# Shaping a minibinder for a HEAT repeat protein

Target, a HEAT repeat domain-containing protein from Planctomycetia (possibly one domain of it): MDAMDENSLAKWVKYLSRGKGYASASCDFAELIWSDAVTQQQQIELLKTADANVRRAVAWAVSDLSRDNDAMRYLVNECFNDSDAGVRRNVWFAIRDTQCLSYDQKQQLVEKLGEEQDKVVLKLVHDVSSARQL

Starting binder, 82 residues in a two-helix design: SRREAIELKIRRYRRDLARRRLELELKLEVRREEREEEEERGRRSARQREEDEEEAEELVREFVQPLRSVIRKIRKLERELQ

In silico complex, binder last:
């Protein structure tokens, strides 16, 4: 699938910004990310600049365990301090479950964690920090 | 192949279900612990308990609606494999 134009992307962003009433839209948008219709550069730009509802949808789609690409690397390295707990949850689900990071790389990310109050994030960080090196 | 692409989507949605269920489970656990501490200290009125039940029901609905959407996506994809 070819990359979507900016008008189409803007419509999706507006739609996703509405939040909880549009859960089906988040699934449909994730499929556009998984098919590369939303490019890696567009994914990273949305993670940097969009509102929390959009950032959360992108973070979920990007956290796919089967892909080691620029957006996934950006998510795990740059978004663990995001203001939105949903974004941070998807970061740590990706870190915990990915096969694309070594044990040492995951432990280095744990060491970068600042103050965190979200119980889901704390549980995931504990899972990562307590994992055995194989 | 088309079959492999559909199967990959199904795995991604099943992973999302597991993540959402964990989020709900932990949120309900934290809420229950807070309620138990308040009850031990004698701080909760009957009105507060009624409001807590309404809040819990609303919380479950907020988390269940996205789960239903994901389940419908999975079922649609499974039918495409047949």
């Amino acid at each position: 699938m070819d990359a979507m134009d900016e008008n189409s992307l803007a419509k999706w962003v507006k739609y996703l910004s509405r939040g909880k009433g549009y859960a089906s839209a988040s699934c449909d948008f994730a499929e556009l990310i998984w098919s590369d219709a939303v490019t890696q550069q567009q994914q990273i730009e949305l993670l940097k600049t969009a509102d929390a509802n959009v950032r959360r949808a992108v973070a979920w789609a990007v956290s796919d365990l089967s892909r080691d690409n620029d957006a996934m690397r950006y998510l795990v390295n740059e978004c663990f301090n995001d203001s939105d707990a949903g974004v941070r949850r998807n970061v740590w689900f990706a870190i915990r479950d990915t096969q694309c990071l070594s044990y040492d790389q995951k432990q280095q990310l744990v060491e970068k964690l600042g103050e965190e109050q979200d119980k889901v994030v704390l549980k995931l960080v504990h899972d990562v920090s307590s994992a055995r090196q194989l | 192949s088309r079959r492999e692409a559909i199967e990959l989507k199904i795995r991604r949605y099943r992973r999302d279900l597991a993540r959402r269920r964990l989020e709900l489970e932990l949120k309900l656990e934290v809420r229950r612990e807070e309620r138990e501490e308040e009850e031990e200290r004698g701080r909760r009125s009957a009105r507060q308990r009624e409001e807590d039940e309404e809040e819990a029901e609303e919380l479950v609905r907020e988390f269940v609606q996205p789960l239903r959407s994901v389940i419908r996506k999975i079922r649609k994809l499974e039918r495409e494999l047949q």

The site is mostly helical. The target offers aromatic surfaces at Trp34, Trp60 and Phe93, acidic groups at Asp28, Glu31 and Asp64, and basic groups at Arg89, Arg96, Lys119 and Lys123. The binder's first helix runs across it, with the second alongside.

Every structure and outcome here is computed, and none is measured in a laboratory. Each mutant is made from and compared with the baseline, the best design so far.

## 1. Glu62Lys + Lys73Ala

Does Glu62Lys + Lys73Ala reduce the binder's hold on the target?

Prediction: Yes, greatly. The mutant cannot be placed reliably. Binder Lys73 rests on target Cys27 and pairs with Asp28, a charge interaction alanine cannot supply. Glu62 has no stable contact, but reversing its charge may also matter.

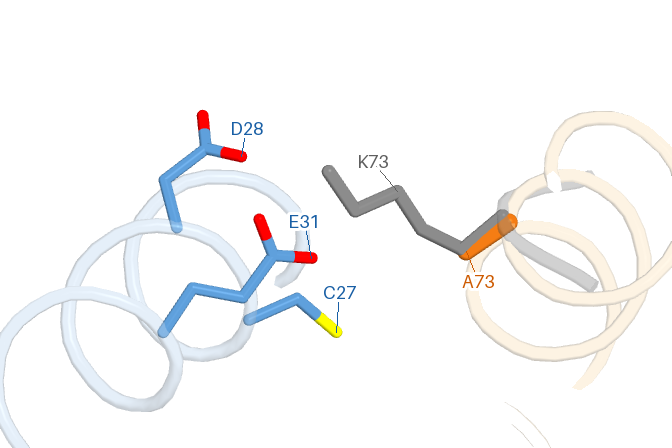
Lys73Ala, overlaid on the earlier pose near target Cys27, Asp28 and Glu31, with the old side chain gray, the new orange and target residues blue. Throughout, dashed lines are the polar contacts of just the one model drawn; the text counts only contacts that most of the models share.

## 2. Lys9Arg

How does Lys9Arg affect the favourability of binding?

Prediction: It is essentially unaffected. Both long, positive side chains lie against target Glu31 and form a salt bridge with it. The baseline stays.

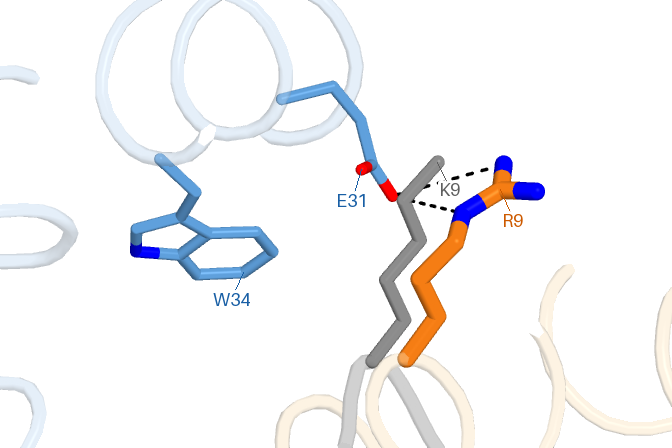
Lys9Arg near target Glu31 and Trp34.

## 3. Arg12His + Arg19His

Is Arg12His + Arg19His a poorer binder than the baseline?

Prediction: Yes, far poorer. No dependable bound arrangement emerges. In the baseline, Arg12 lies on target Trp34 and pairs with Asp64, while Arg19 hydrogen-bonds to target Ser63 and rests on Phe93. Histidine, shorter and mostly uncharged, may fail at either position or both.

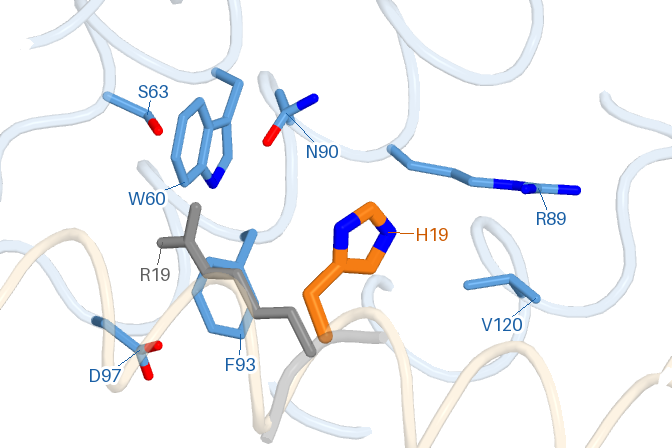
Arg19His near target Ser63, Phe93 and Asp97.

## 4. Arg12Pro + Glu23Thr

Does Arg12Pro + Glu23Thr loosen the binder's grip?

Prediction: Yes, severely. The docking becomes uncertain. Proline cannot reproduce Arg12's contacts with target Trp34 and Asp64, and may distort the first helix. Threonine may also fall short of target Arg89 and Val120, which Glu23 reaches.

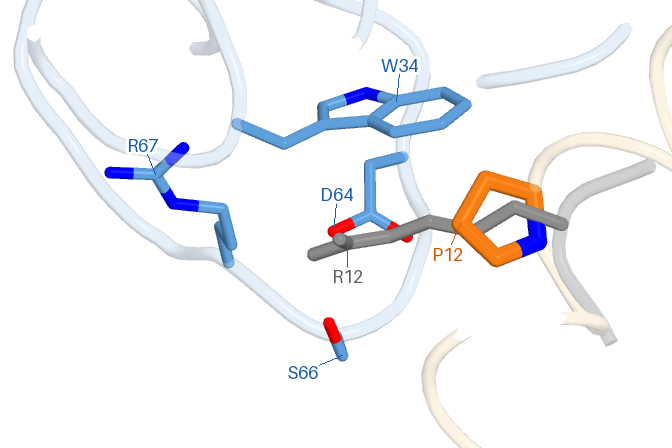
Arg12Pro, overlaid on the earlier pose near target Trp34 and Asp64.

## 5. Lys9Phe + Leu22Glu

What happens to the favourability of binding with Lys9Phe + Leu22Glu?

Prediction: It goes up. Phe9 gives up the salt bridge to target Glu31 but packs against both Glu31 and Trp34. Glu22 keeps leucine's contact with target Phe93 and adds a salt bridge to Arg96, despite the like charge of nearby Asp127. Either mutation could be responsible, and both enter the new baseline.

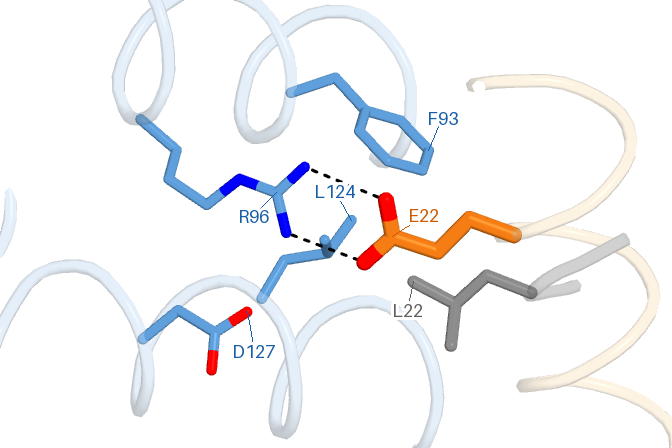
Leu22Glu near target Phe93, Arg96 and Asp127.

## 6. Glu22Trp + Glu33Gln

Does Glu22Trp + Glu33Gln bind more poorly than the baseline?

Prediction: Yes, much more poorly. No trustworthy complex is found. The mutations remove the charges that pair Glu22 with target Arg96 and Glu33 with target Lys123. That loss, or tryptophan's bulk beside Phe93, could explain it.

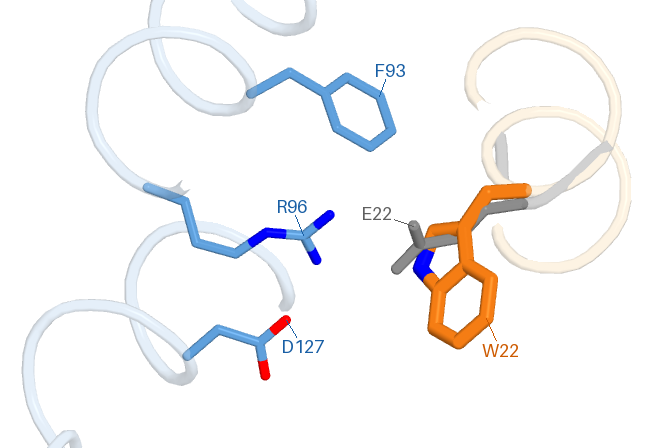
Glu22Trp, overlaid on the earlier pose near target Phe93, Arg96 and Asp127.

## 7. Pro66Phe

Does Pro66Phe weaken the hold on the target?

Prediction: No, the hold becomes firmer. Proline, in the second helix, only grazes target Ala23, whereas phenylalanine packs against Trp60. Aromatic packing, perhaps with a more regular helix, seems to outweigh the lost contacts of binder Lys27 with target Val120 and binder Ser69 with target Ala23. This becomes the baseline.

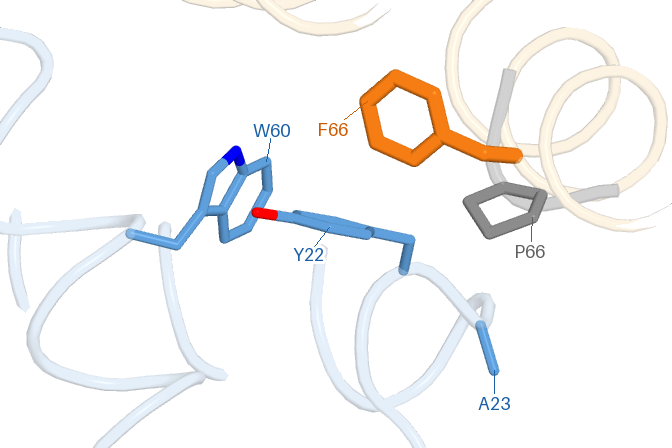
Pro66Phe near target Tyr22, Ala23 and Trp60.

## 8. Arg15Lys + Phe66Lys

How does the favourability of binding respond to Arg15Lys + Phe66Lys?

Prediction: It goes down. Lys66 merely brushes target Ala23, Cys27 and Trp60, and Lys15 loses arginine's faint contact with the target's Asp64–Ser66 loop. Losing the ring against Trp60 is the likelier cause, though the mutations are not separated.

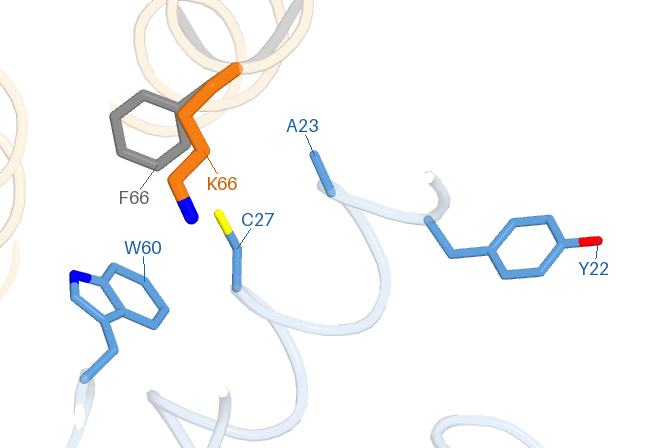
Phe66Lys near target Ala23, Cys27 and Trp60.

## 9. Ala5Arg + Lys27Glu

Is Ala5Arg + Lys27Glu a weaker binder than the baseline?

Prediction: No, it is a better binder. At binder position 27, a positive charge close to target Arg89 gives way to a salt bridge, and binder Glu23 also settles against Arg89. Position 5 has no lasting contact before or after. Turning repulsion into attraction is a plausible explanation, although Arg5 may contribute indirectly. Both mutations carry forward.

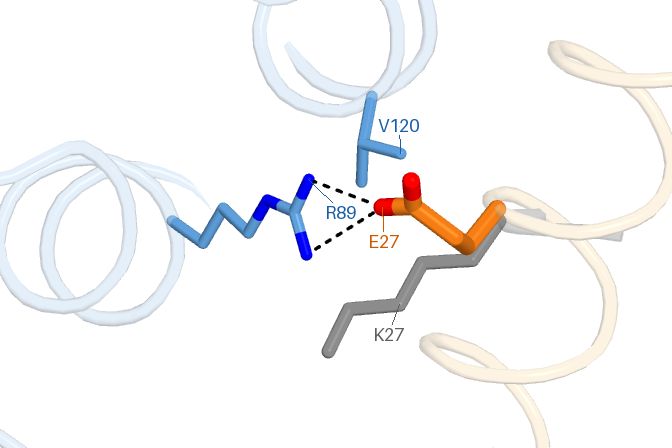
Lys27Glu near target Arg89 and Val120.

## 10. Arg12Phe + Glu34Asp

Does Arg12Phe + Glu34Asp reduce the hold on the target?

Prediction: No, the hold is about the same. Phe12 keeps contact with target Trp34 and adds Leu65, shedding both the Asp64 salt bridge and the like-charge encounter with Arg67. Binder Asp34, though shorter than glutamate, still pairs with target Lys119. Neither mutation is kept.

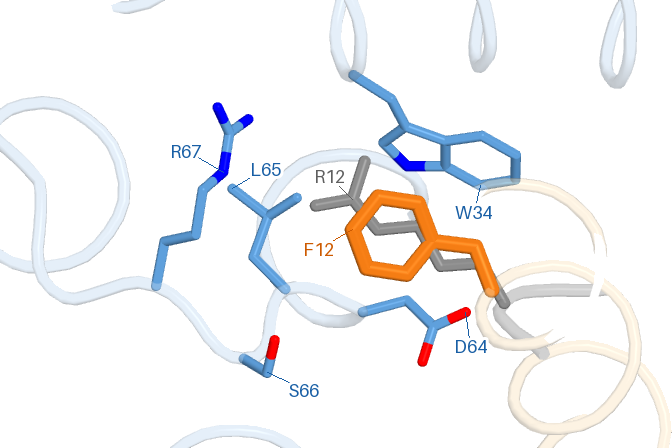
Arg12Phe near target Trp34, Asp64 and Leu65.

## 11. Arg12Phe

How does Arg12Phe alone affect the favourability of binding?

Prediction: It is largely unaffected. The ring again meets target Trp34 and Leu65, and binder Phe66 gains target Ala23. Added packing and relief from Arg67 apparently balance the lost salt bridge. The baseline keeps Arg12.

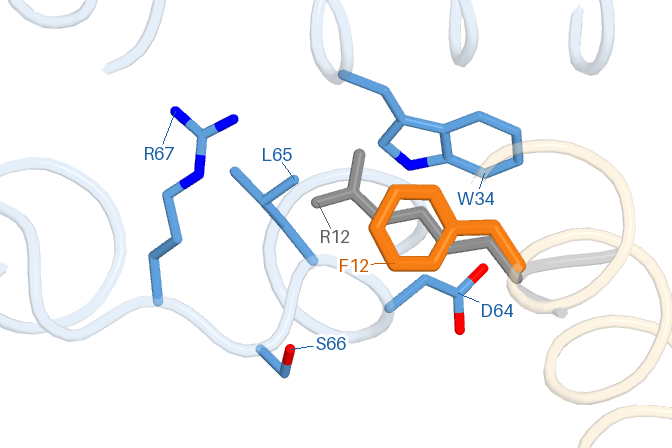
Arg12Phe near target Trp34, Leu65 and Arg67.

## 12. Arg12Phe + Gln65Glu

Is Arg12Phe + Gln65Glu a poorer binder than the baseline?

Prediction: No, an equivalent binder. Phe12 makes the same exchange of contacts, and second-helix position 65 has no consistent target partner as glutamine or glutamate. The baseline stands.

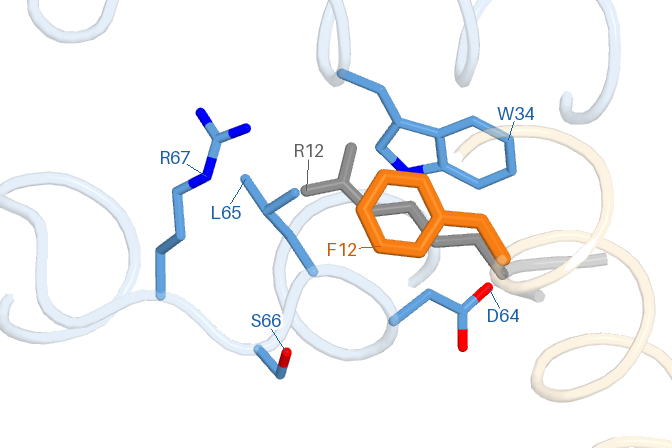
Arg12Phe near target Trp34, Asp64, Leu65 and Arg67.

## 13. Gln48Arg

Does Gln48Arg loosen the hold on the target?

Prediction: No, the hold is effectively unchanged. This second-helix position lies away from the target, so the added charge finds no partner. It is not kept.

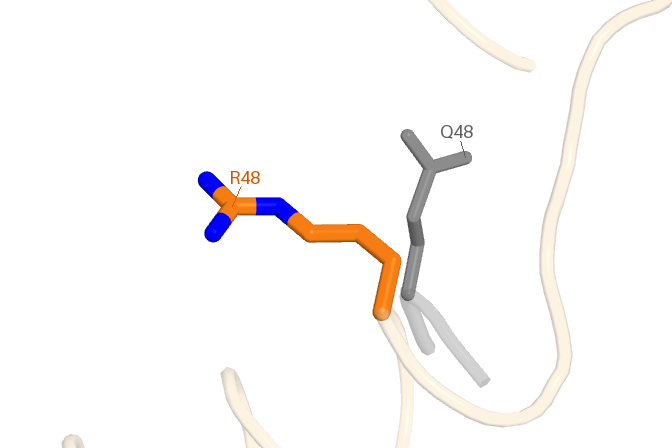
Gln48Arg, with no target residue close enough to draw.

## 14. Tyr13Phe

What does Tyr13Phe do to the favourability of binding?

Prediction: It stays about level. Removing the hydroxyl costs hydrogen bonds to target Glu31 and the Cys27 backbone, but the ring still sits against Cys27, Glu31 and Trp34. Binder Lys73 now pairs with target Glu31, and Phe9 reaches target Ser35, perhaps compensating. Tyr13 stays.

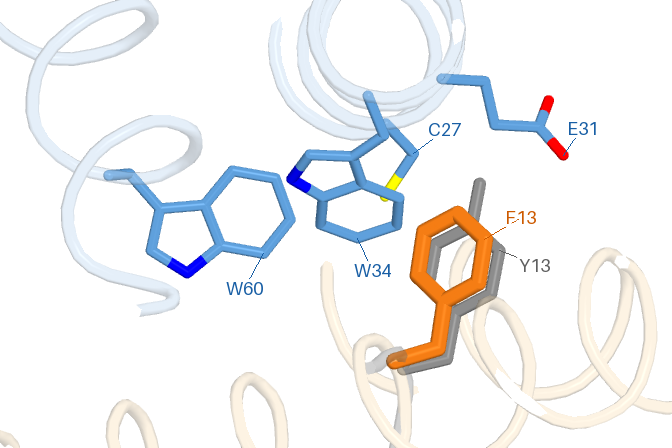
Tyr13Phe near target Cys27, Glu31 and Trp34.

## 15. Val30Asp + Lys73Asn

Does Val30Asp + Lys73Asn bind more weakly than the baseline?

Prediction: No, about equally. Asp30 trades valine's packing on target Lys123 for a salt bridge to Lys119. Asn73 replaces lysine's Cys27 contact and Asp28 salt bridge with hydrogen bonds to target Asp28 and Glu31. Other contacts come and go, seemingly in balance, and the baseline remains.

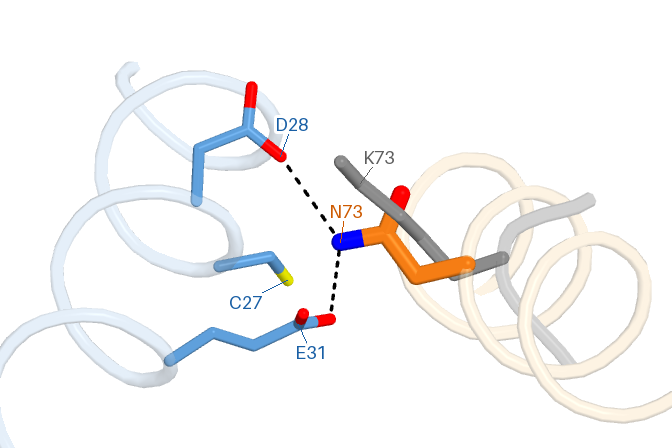
Lys73Asn near target Cys27, Asp28 and Glu31.

## 16. Glu22Leu + Val64Arg

Does Glu22Leu + Val64Arg reduce the binder's grip?

Prediction: Yes, the grip is reduced. Leu22 loses the salt bridge to target Arg96 and only skims Phe93. Further along, binder Leu26 leaves target Leu124, and binder Glu29 leaves target Lys123. Binder position 64 has no regular contact either way, which points toward position 22 without proving it.

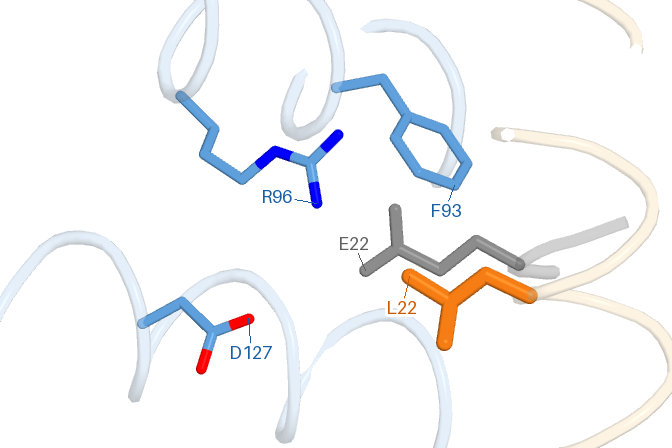
Glu22Leu near target Phe93, Arg96 and Asp127.

## 17. Glu22Pro + Glu27Tyr

How is the favourability of binding affected by Glu22Pro + Glu27Tyr?

Prediction: It goes down sharply. Neither new residue maintains a target contact, so the salt bridges to Arg96 and Arg89 disappear, along with packing by binder Glu23, Leu26 and Glu29. Proline may also bend the helix. A few new contacts around target Trp60 do not appear to compensate.

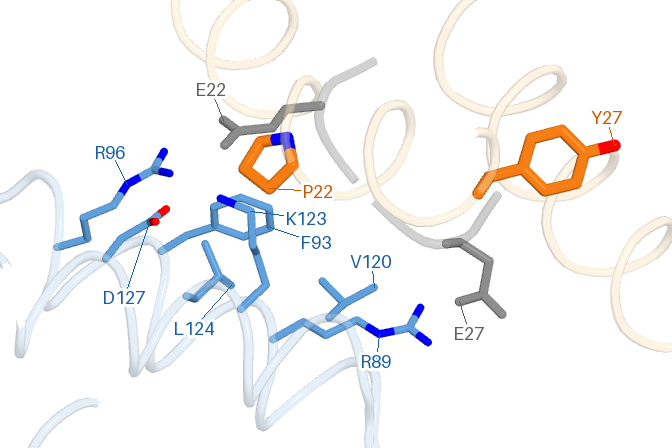
Glu22Pro + Glu27Tyr near target Arg89, Phe93 and Arg96.

## What this target wants

The best design is mutant 9, carrying Ala5Arg + Lys9Phe + Leu22Glu + Lys27Glu + Pro66Phe. It is predicted to bind far better than the starting design, with a confidently modelled interface.

Final sequence: SRRERIELFIRRYRRDLARRREELELELEVRREEREEEEERGRRSARQREEDEEEAEELVREFVQFLRSVIRKIRKLERELQ

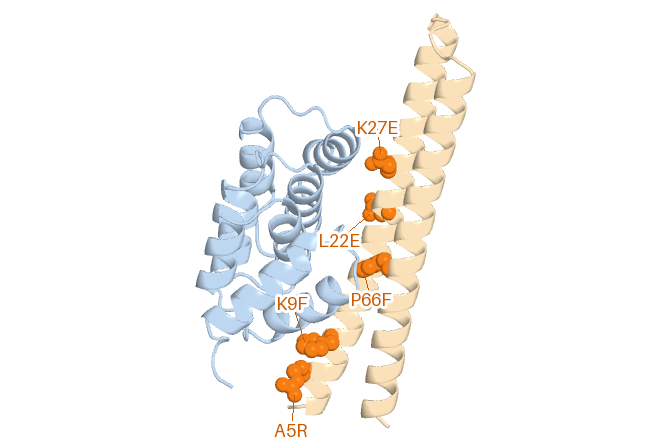
The final complex, with the target pale blue, the binder pale orange and side chains that differ from the start as orange spheres.

The predictions favor aromatic binder residues against the target's tryptophans. The clearest case is Phe66, which ends up against Trp60 and Tyr22. Phe9 and Tyr13 cover Trp34, and position 13 also accepts phenylalanine. At position 12, arginine and phenylalanine serve equally.

They also favor acidic side chains facing the target's basic patch: Glu22 opposite Arg96, Glu23 and Glu27 opposite Arg89, Glu29 and Glu33 opposite Lys123, and Glu34 opposite Lys119. Among these, Leu26 supplies hydrophobic packing. Binder Arg19 links target Ser63, Phe93 and Asp97, while position 73 appears to suit a hydrogen-bond donor facing target Asp28. Much of this evidence comes from paired mutations, so individual contributions remain uncertain.

The predictions argue against proline in the contacting stretches of helix, a positive charge facing target Arg89, and giving up Glu22 or Phe66. Mutations at binder positions 48 and 65, which lack steady contacts, bring no predicted gain.